The target is a DUF7674 domain-containing protein from Bacteroidota.

Target sequence: MNTHQAAADITATLPELTHEVSRSINLQNPFALIRILTRYTQKMVQQHNTAMAEKCMTLIGRIYTKGDLMIKHAVEDVFVFSMDRITISCTLSERNHLVKNIPAPLYRVYLKQVYKSGM

Starting nanobody, numbered sequentially along the chain: QVQLQESGGGLVQAGGSLRLSCAAAGRTFSLASVGWFRQAPGKEREFVGTMFLRSGRAYYADSVKGRFIISRDNAKNTVYLQMNSLKPEDTAVYYCAAGDEPVFDIENYKYWGQGTQVTVSS

Structure prediction before any mutation:
């Protein structure tokens, strides 16, 4: 899955993001593309839109699993970097529900980042 | 706030090398990326390359890929741009920039140095 294929998956799954995703800079830059999904996920969590937030988590997990090396790096460097900010407004139950949708390899990246920060 | 200071610019012959330094001071713990941009006379500022500080991964514009290398020294809070095989087209003012998100877009770089001139003669 390259950047164009990831963008197509995002717009098919979340058609409300089509205008932002289809800008040419986002189609050429996997980091900008994953930032769009990351910010939208944060917005849905902040609004307590649990159904949409879960849909976003499932989508990022699929993109990570199927993504090429650059897509995987973008998910790790952009989305995982932002996970604490995304979940800051969650109850414990909401957080546990969202985290269950994260692929184990990606969750291990998050844990390594947290352990390096001394948490 | 964060303060950035570039150094290492100058005049060099085509095919030569230079190393630019970007020293960071202030509240640097919140930074996610440190990157390099350049601006030639009469042109817009363009992306050169960036390093995402959490991963240590560096990414480059196609025009410099394979010739330029970003590295860092965490003890000195300094990021370097090693520029090899320089061409006259590389002549520009080079800016160090820092942001709190790991992205390439110029709009996401909030802190900027004053710039250092690099001139490549044929």
């Amino acid at each position: 899955m390259n950047t164009h294929q990831a963008a197509a998956d995002i717009t098919a799954t979340l058609p409300e993001l089509t205008h932002e995703v289809s800008r040419s800079i986002n189609l050429q830059n996997p980091f900008a593309l994953i930032r769009i999904l990351t910010r939208y996920t944060q917005k849905m969590v902040q609004q307590h839109n649990t159904a949409m937030a879960e849909k976003c988590m499932t989508l990022i997990g699929r993109i990570y699993t199927k993504g090429d090396l650059m897509i995987k790096h973008a998910v790790e460097d952009v989305f995982v970097f932002s996970m604490d900010r995304i979940t800051i407004s969650c109850t414990l139950s909401e957080r546990n529900h969202l985290v269950k949708n994260i692929p184990a390899p990606l969750y291990r990246v998050y844990l390594k980042q947290v352990y390096k920060s001394g948490m | 706030q964060v303060q950035l200071q570039e150094s290492g610019g100058g005049l060099v012959q085509a095919g030569g090398s230079l190393r630019l330094s970007c020293a960071a001071a202030g509240r640097t713990f919140s930074l996610a990326s440190v990157g390099w941009f350049r601006q030639a006379p009469g042109k817009e500022r363009e992306f050169v390359g960036t390093m995402f500080l959490r991963s240590g991964r560096a990414y480059y514009a196609d025009s410099v890929k394979g010739r330029f290398i970003i590295s860092r020294d965490n003890a000195k809070n300094t990021v370097y741009l090693q520029m090899n095989s320089l061409k006259p087209e590389d002549t520009a003012v080079y800016y160090c920039a820092a942001g709190d998100e790991p992205v390439f877009d110029i709009e996401n770089y909030k802190y900027w140095g004053q710039g250092t001139q690099v001139t490549v003669s044929s």

All structures and effects on binding described here are computed predictions, not measurements.

## Variant 1: R54M

In the binder's CDR2, R54 lies against the target's F81 and Q113 and hydrogen-bonds to Q113. What happens when uncharged methionine takes its place?

Result: R54M is predicted to be tolerated, and the starting design remains the baseline, the best so far. M54 keeps the packing and makes a backbone hydrogen bond to the target's K116. A long, flexible side chain seems to serve here even without a charge.

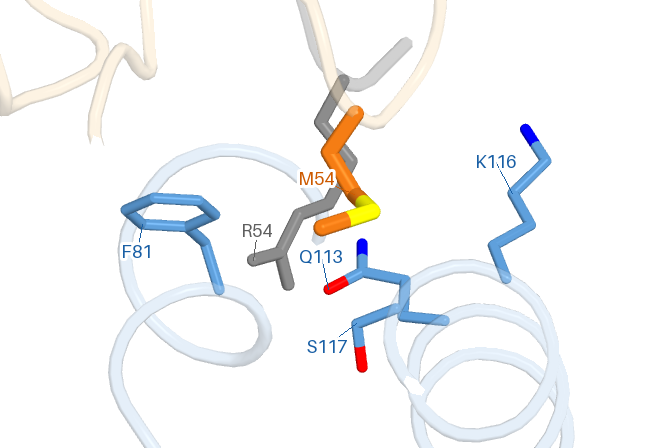
R54M beside the target's F81, Q113, K116 and S117, with the old side chain gray, the new one orange and target residues blue. Only one of the repeated predictions is pictured each time, with dashes for its possible hydrogen bonds; the text counts only contacts that most of the models share.

## Variant 2: R57T and V103F

The binder's R57, in CDR2, forms salt bridges with the target's E76 and D77, and both packs against and hydrogen-bonds to H73. V103, in CDR3, rests on the target's R35. How do a short threonine at 57 and a bulky phenylalanine at 103 fare?

Result: The pair comes out behind in the prediction and is dropped. No reliable bound arrangement emerges. Threonine cannot form the salt bridges, and phenylalanine may crowd its site, but their effects cannot be separated.

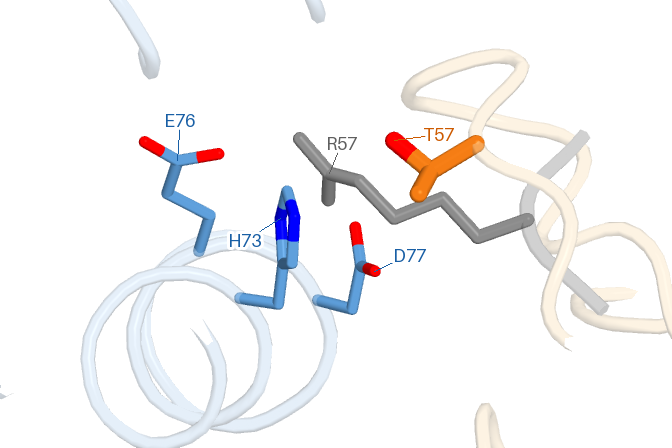
R57T with the target's H73, E76 and D77.

## Variant 3: F52L and E101D

F52 in CDR2 sits against the target's F31 and D77, while E101 in CDR3 pairs with the target's R35 and R39. What if both shrink, to leucine and aspartate?

Result: The prediction is about level, so the baseline stays. The variant's placement on the target is uncertain, however. Preserving greasiness at 52 and charge at 101 may explain the tolerance, but there are no dependable contacts to confirm it.

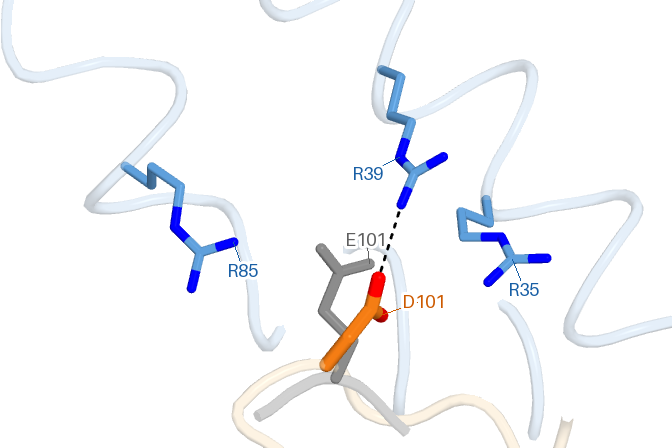
E101D with the target's R35, R39 and R85.

## Variant 4: S55G and F104Y

S55 in CDR2 hydrogen-bonds to the target's D77, and F104 in CDR3 touches the target's N29 and F31. What comes of removing the serine side chain and adding a hydroxyl to the ring?

Result: These mutations are predicted to be tolerated, with no gain to carry forward. G55 makes no lasting contact, while Y104 keeps the old ring's partners. The binder's V103 gains contact with the target's F31, and the binder's N108 loses its hydrogen bond to the target's R35. The serine's bond appears dispensable, at least in this pairing.

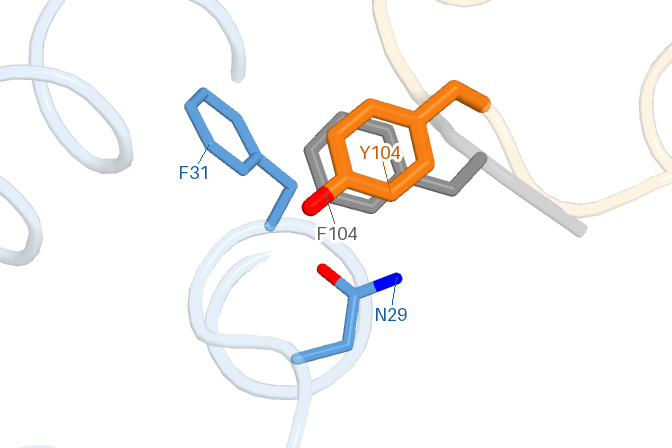
F104Y with the target's N29 and F31.

## Variant 5: F52W

The binder's F52 meets the target's F31 and D77. How does the larger ring system of tryptophan do there?

Result: F52W is predicted to be damaging and is set aside. The complex cannot be modelled with confidence. Since the smaller leucine is tolerated in variant 3, limited room is a plausible explanation.

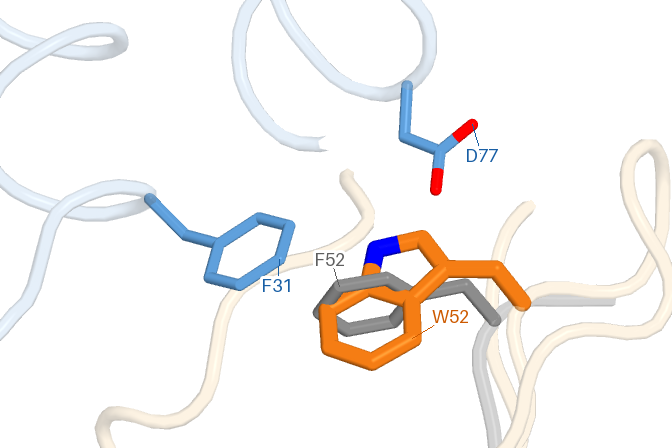
F52W with the target's F31 and D77.

## Variant 6: D105E and N108L

In CDR3, D105 only grazes the target's I25, N29, A32 and R35, and N108 hydrogen-bonds to R35. What follows from a longer acid at 105 and a nonpolar leucine at 108?

Result: The pair comes out ahead in the prediction and becomes the baseline. E105 just brushes the target's N29 and R35, and L108 has no stable contact, so neither explains the gain directly.

Their neighbours change partners. The binder's E101 leaves the target's R35 and R39 for a salt bridge with R85. The binder's P102 gains a backbone hydrogen bond to R35, while its V103 loses contact with that arginine. The loop may sit better as a whole, though neither mutation can be credited alone.

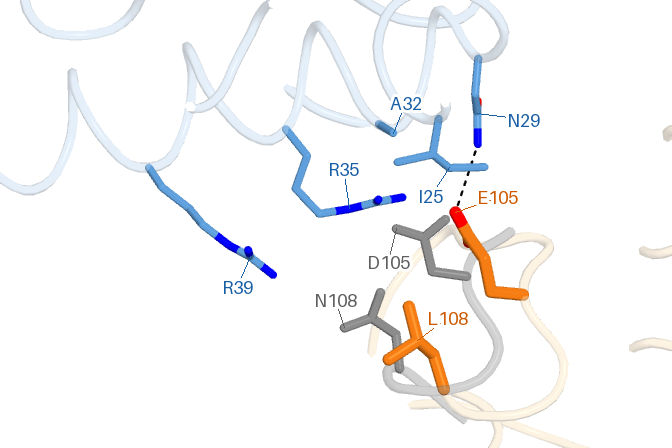
D105E and N108L with the target's I25, N29, A32, R35 and R39.

## Variant 7: Y59E

In this baseline, Y59 of CDR2 leans on the target's F31 and hydrogen-bonds to D77. What does glutamate do in its place?

Result: The prediction puts Y59E behind, with no trustworthy binding geometry, and tyrosine stays. Glutamate removes the ring that meets the target's F31 and brings negative charge near D77. Both changes are likely to be unfavorable.

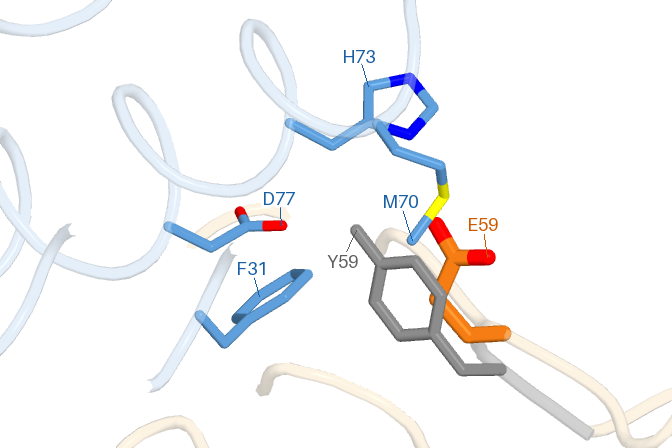
Y59E with the target's F31, M70, H73 and D77.

## Variant 8: R54L and S55K

The binder's R54 packs against the target's F81 and Q113, and its S55 bonds to the target's D77. How does the loop respond to leucine at 54 and lysine at 55?

Result: The combination is predicted to be severely damaging and is discarded. Its position on the target is unresolved. Lysine might seem a natural partner for the nearby acids, but opposite charges help only when the geometry suits them. Branched leucine might also fit less well than arginine or methionine, so either mutation could be responsible.

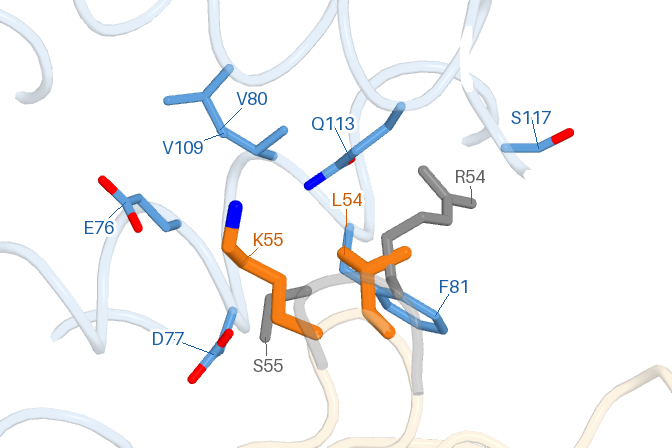
R54L and S55K with the target's E76, D77, V80, F81 and Q113.

## Variant 9: F104M

The binder's F104 now rests on the target's F31. What happens when this ring gives way to a flexible methionine?

Result: F104M is predicted to be advantageous and joins the baseline. M104 still meets the target's F31, and the binder's neighbouring E105 gains a salt bridge with the target's R35. Methionine may keep the nonpolar contact while letting the loop bring that acid into range.

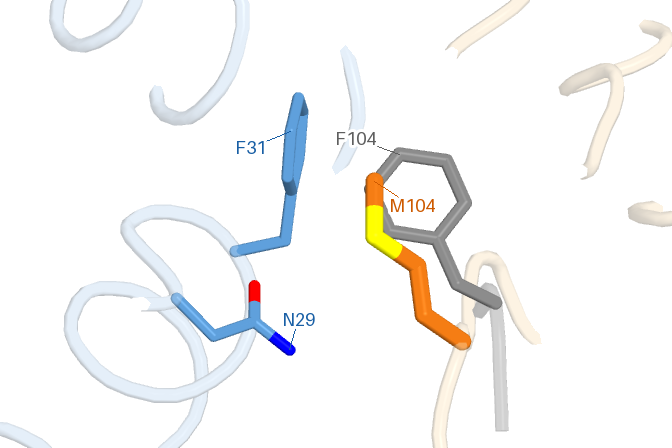
F104M with the target's N29 and F31.

## Variant 10: P102L

P102 in CDR3 nestles against the target's D77, V78 and F81, and its backbone hydrogen-bonds to R35. What is the effect of leucine here?

Result: P102L comes out far behind in the prediction, so proline is retained. No convincing complex is obtained. Proline is compact and restrains the backbone, so leucine may both crowd the site and loosen the loop.

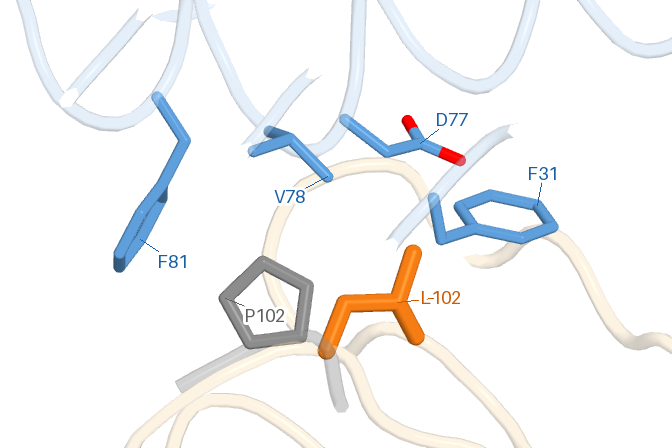
P102L with the target's F31, D77, V78 and F81.

## Variant 11: R57Q

The binder's R57 lies along the target's H73 and pairs with E76 and D77. How does glutamine, polar but neutral, compare?

Result: This mutation is predicted to be damaging, and the baseline is unchanged. Q57 makes only glancing contact with the target's H73 and D77, and the salt bridges are gone. The acidic patch seems to need arginine's reach and charge more than polarity alone.

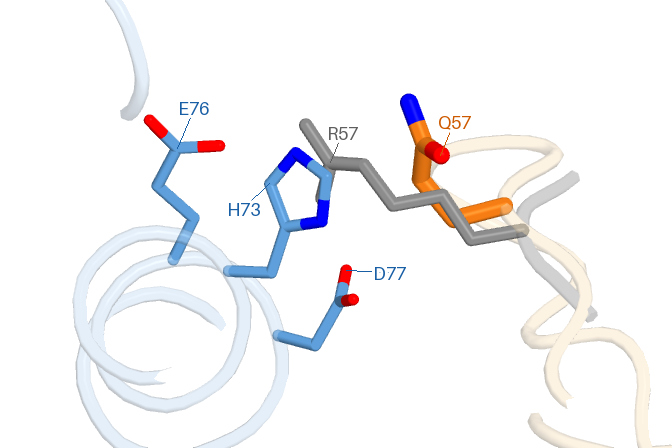
R57Q with the target's H73, E76 and D77.

## Variant 12: Y59T and E105Y

The binder's Y59 now packs against the target's F31 and M70 and hydrogen-bonds to H73 and D77. Its E105 pairs with the target's R35. What if 59 becomes threonine and 105 becomes tyrosine?

Result: Heavy damage is predicted, and neither mutation is kept. The binding arrangement is uncertain. Threonine has a hydroxyl but lacks tyrosine's reach and broad surface, while tyrosine at 105 cannot form a salt bridge. Both losses may contribute.

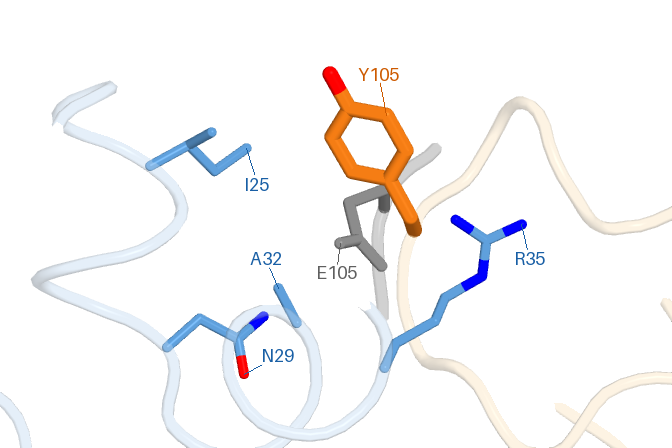
E105Y with the target's I25, N29, A32 and R35.

## Variant 13: S55Y and R57F

The binder's S55 hydrogen-bonds to the target's D77, while its R57 contacts H73 and the acids E76 and D77. What do aromatic rings at both positions bring?

Result: This variant falls far behind in the prediction and is rejected. It has no well-defined placement on the target. Losing the charge at 57 is a likely cost, as in variant 11, and the rings may add crowding.

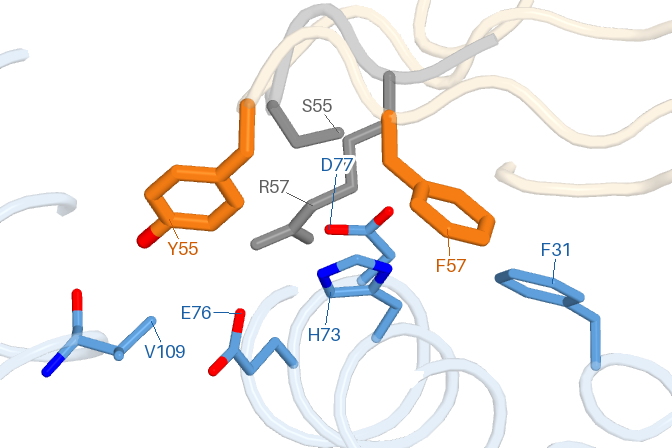
S55Y and R57F with the target's F31, H73, E76, D77 and V109.

## Variant 14: R57Y

The binder's R57 combines packing on the target's H73 with salt bridges to E76 and D77. How does tyrosine, with a flat ring and a hydroxyl, fare on its own?

Result: R57Y comes out behind in the prediction, so arginine remains. Y57 still lies against the target's H73 but no longer engages the acids. Packing alone apparently cannot replace the charge pairing.

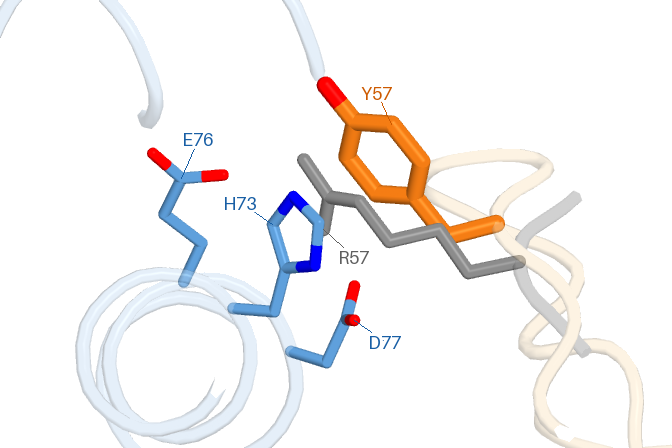
R57Y with the target's H73, E76 and D77.

## Variant 15: P102V

The binder's P102 touches the target's D77, V78 and F81, with a backbone bond to R35. What about valine, which is closer to proline in size than leucine is?

Result: P102V is predicted to be damaging, though less so than P102L, and is not adopted. V102 keeps the backbone bond and the packing on D77 and V78 but loses F81. The binder's E101 regains a salt bridge with the target's R39, while its Y59 loses the hydrogen bond to D77. Proline's particular shape seems to matter beyond its size.

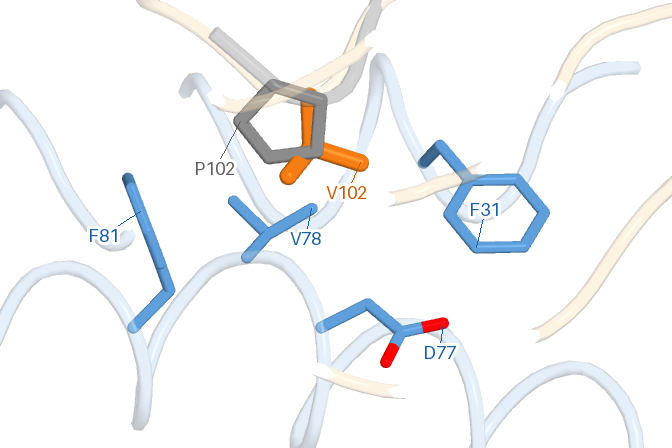
P102V with the target's F31, D77, V78 and F81.

## Variant 16: R54M and S55I

The binder's R54 rests on the target's F81 and Q113, and its S55 hydrogen-bonds to the target's D77. What happens when both turn nonpolar, as methionine and isoleucine?

Result: The pair comes out far ahead in the prediction and becomes the baseline. M54 packs against the target's V80 as well as F81 and Q113. I55 gives up the serine's bond and lies against the target's E76. The binder's P102 loses its backbone bond to the target's R35.

Broader packing on this helix probably outweighs the lost hydrogen bonds, since even a glutamate offers carbon atoms to pack against. R54M alone is neutral in variant 1, which hints at a role for I55, but that baseline differs and S55I is not tested alone.

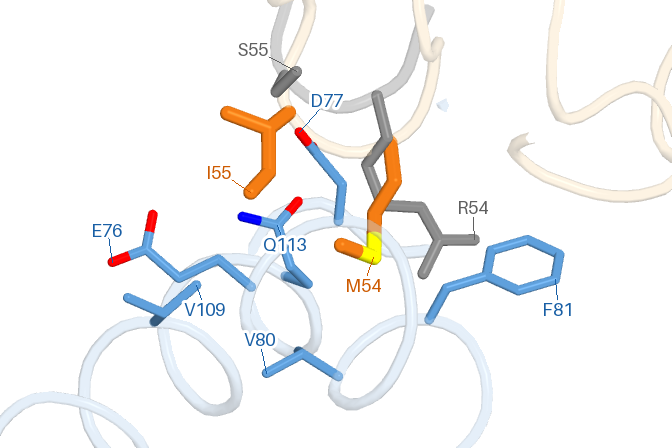
R54M and S55I with the target's E76, D77, V80, F81 and Q113.

## Variant 17: M54F and R57I

The binder's M54 covers the target's V80, F81 and Q113, while its R57 engages H73, E76 and D77. How do phenylalanine at 54 and isoleucine at 57 fare?

Result: These mutations are predicted to be very damaging and are not retained. No credible docked structure results. Isoleucine removes the charge, as does every other unfavorable replacement at 57. The rigid ring at 54 may also fit poorly, but its share is unknown.

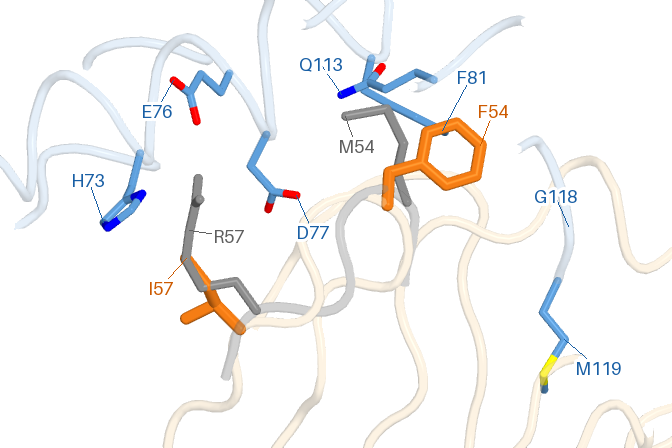
M54F and R57I with the target's H73, E76, D77, F81 and Q113.

## Variant 18: Y59D

The binder's Y59 packs against the target's F31, M70 and D77, and hydrogen-bonds to D77. What does the short acid aspartate do here?

Result: The prediction places Y59D far behind, and the baseline stands. The variant cannot be positioned reliably. As with glutamate, the likely costs are lost aromatic packing and repulsion from the target's D77.

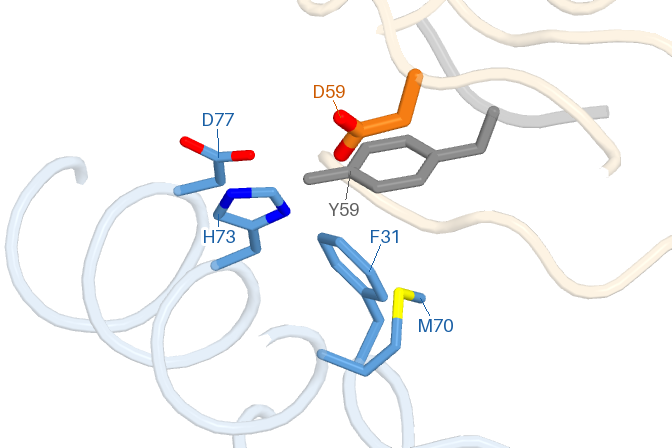
Y59D with the target's F31, M70, H73 and D77.

## What the predictions favor

The best design overall is variant 16, carrying R54M, S55I, F104M, D105E and N108L. It comes out far ahead of the start in the prediction, with a confidently modelled interface.

Its sequence: QVQLQESGGGLVQAGGSLRLSCAAAGRTFSLASVGWFRQAPGKEREFVGTMFLMIGRAYYADSVKGRFIISRDNAKNTVYLQMNSLKPEDTAVYYCAAGDEPVMEIELYKYWGQGTQVTVSS

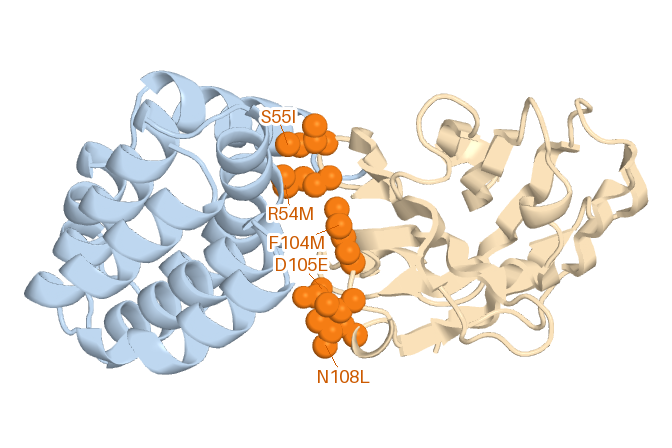
The whole final complex, with the target pale blue, the binder pale orange and side chains that differ from the start as orange spheres.

The predictions favor close nonpolar packing around the target's F31 and F81. The binder meets F31 with F52, Y59 and a flexible M104, and meets F81 with A32, M54 and a compact, rigid P102. Methionine at 54 does best alongside isoleucine at 55, together extending the packing to the target's V80 and E76.

Around this packing, the predictions favor well-placed charges. The binder's R57 serves the target's E76 and D77, and the hydroxyl of its Y59 also bonds to D77. In CDR3, E101 and E105 pair with the target's R85 and R35, respectively.

They disfavor an uncharged residue at binder position 57, an acid at 59, tryptophan at 52, and leucine or valine at 102. Lysine or tyrosine at 55 and leucine or phenylalanine at 54 are also suspect, though each appears only alongside another mutation.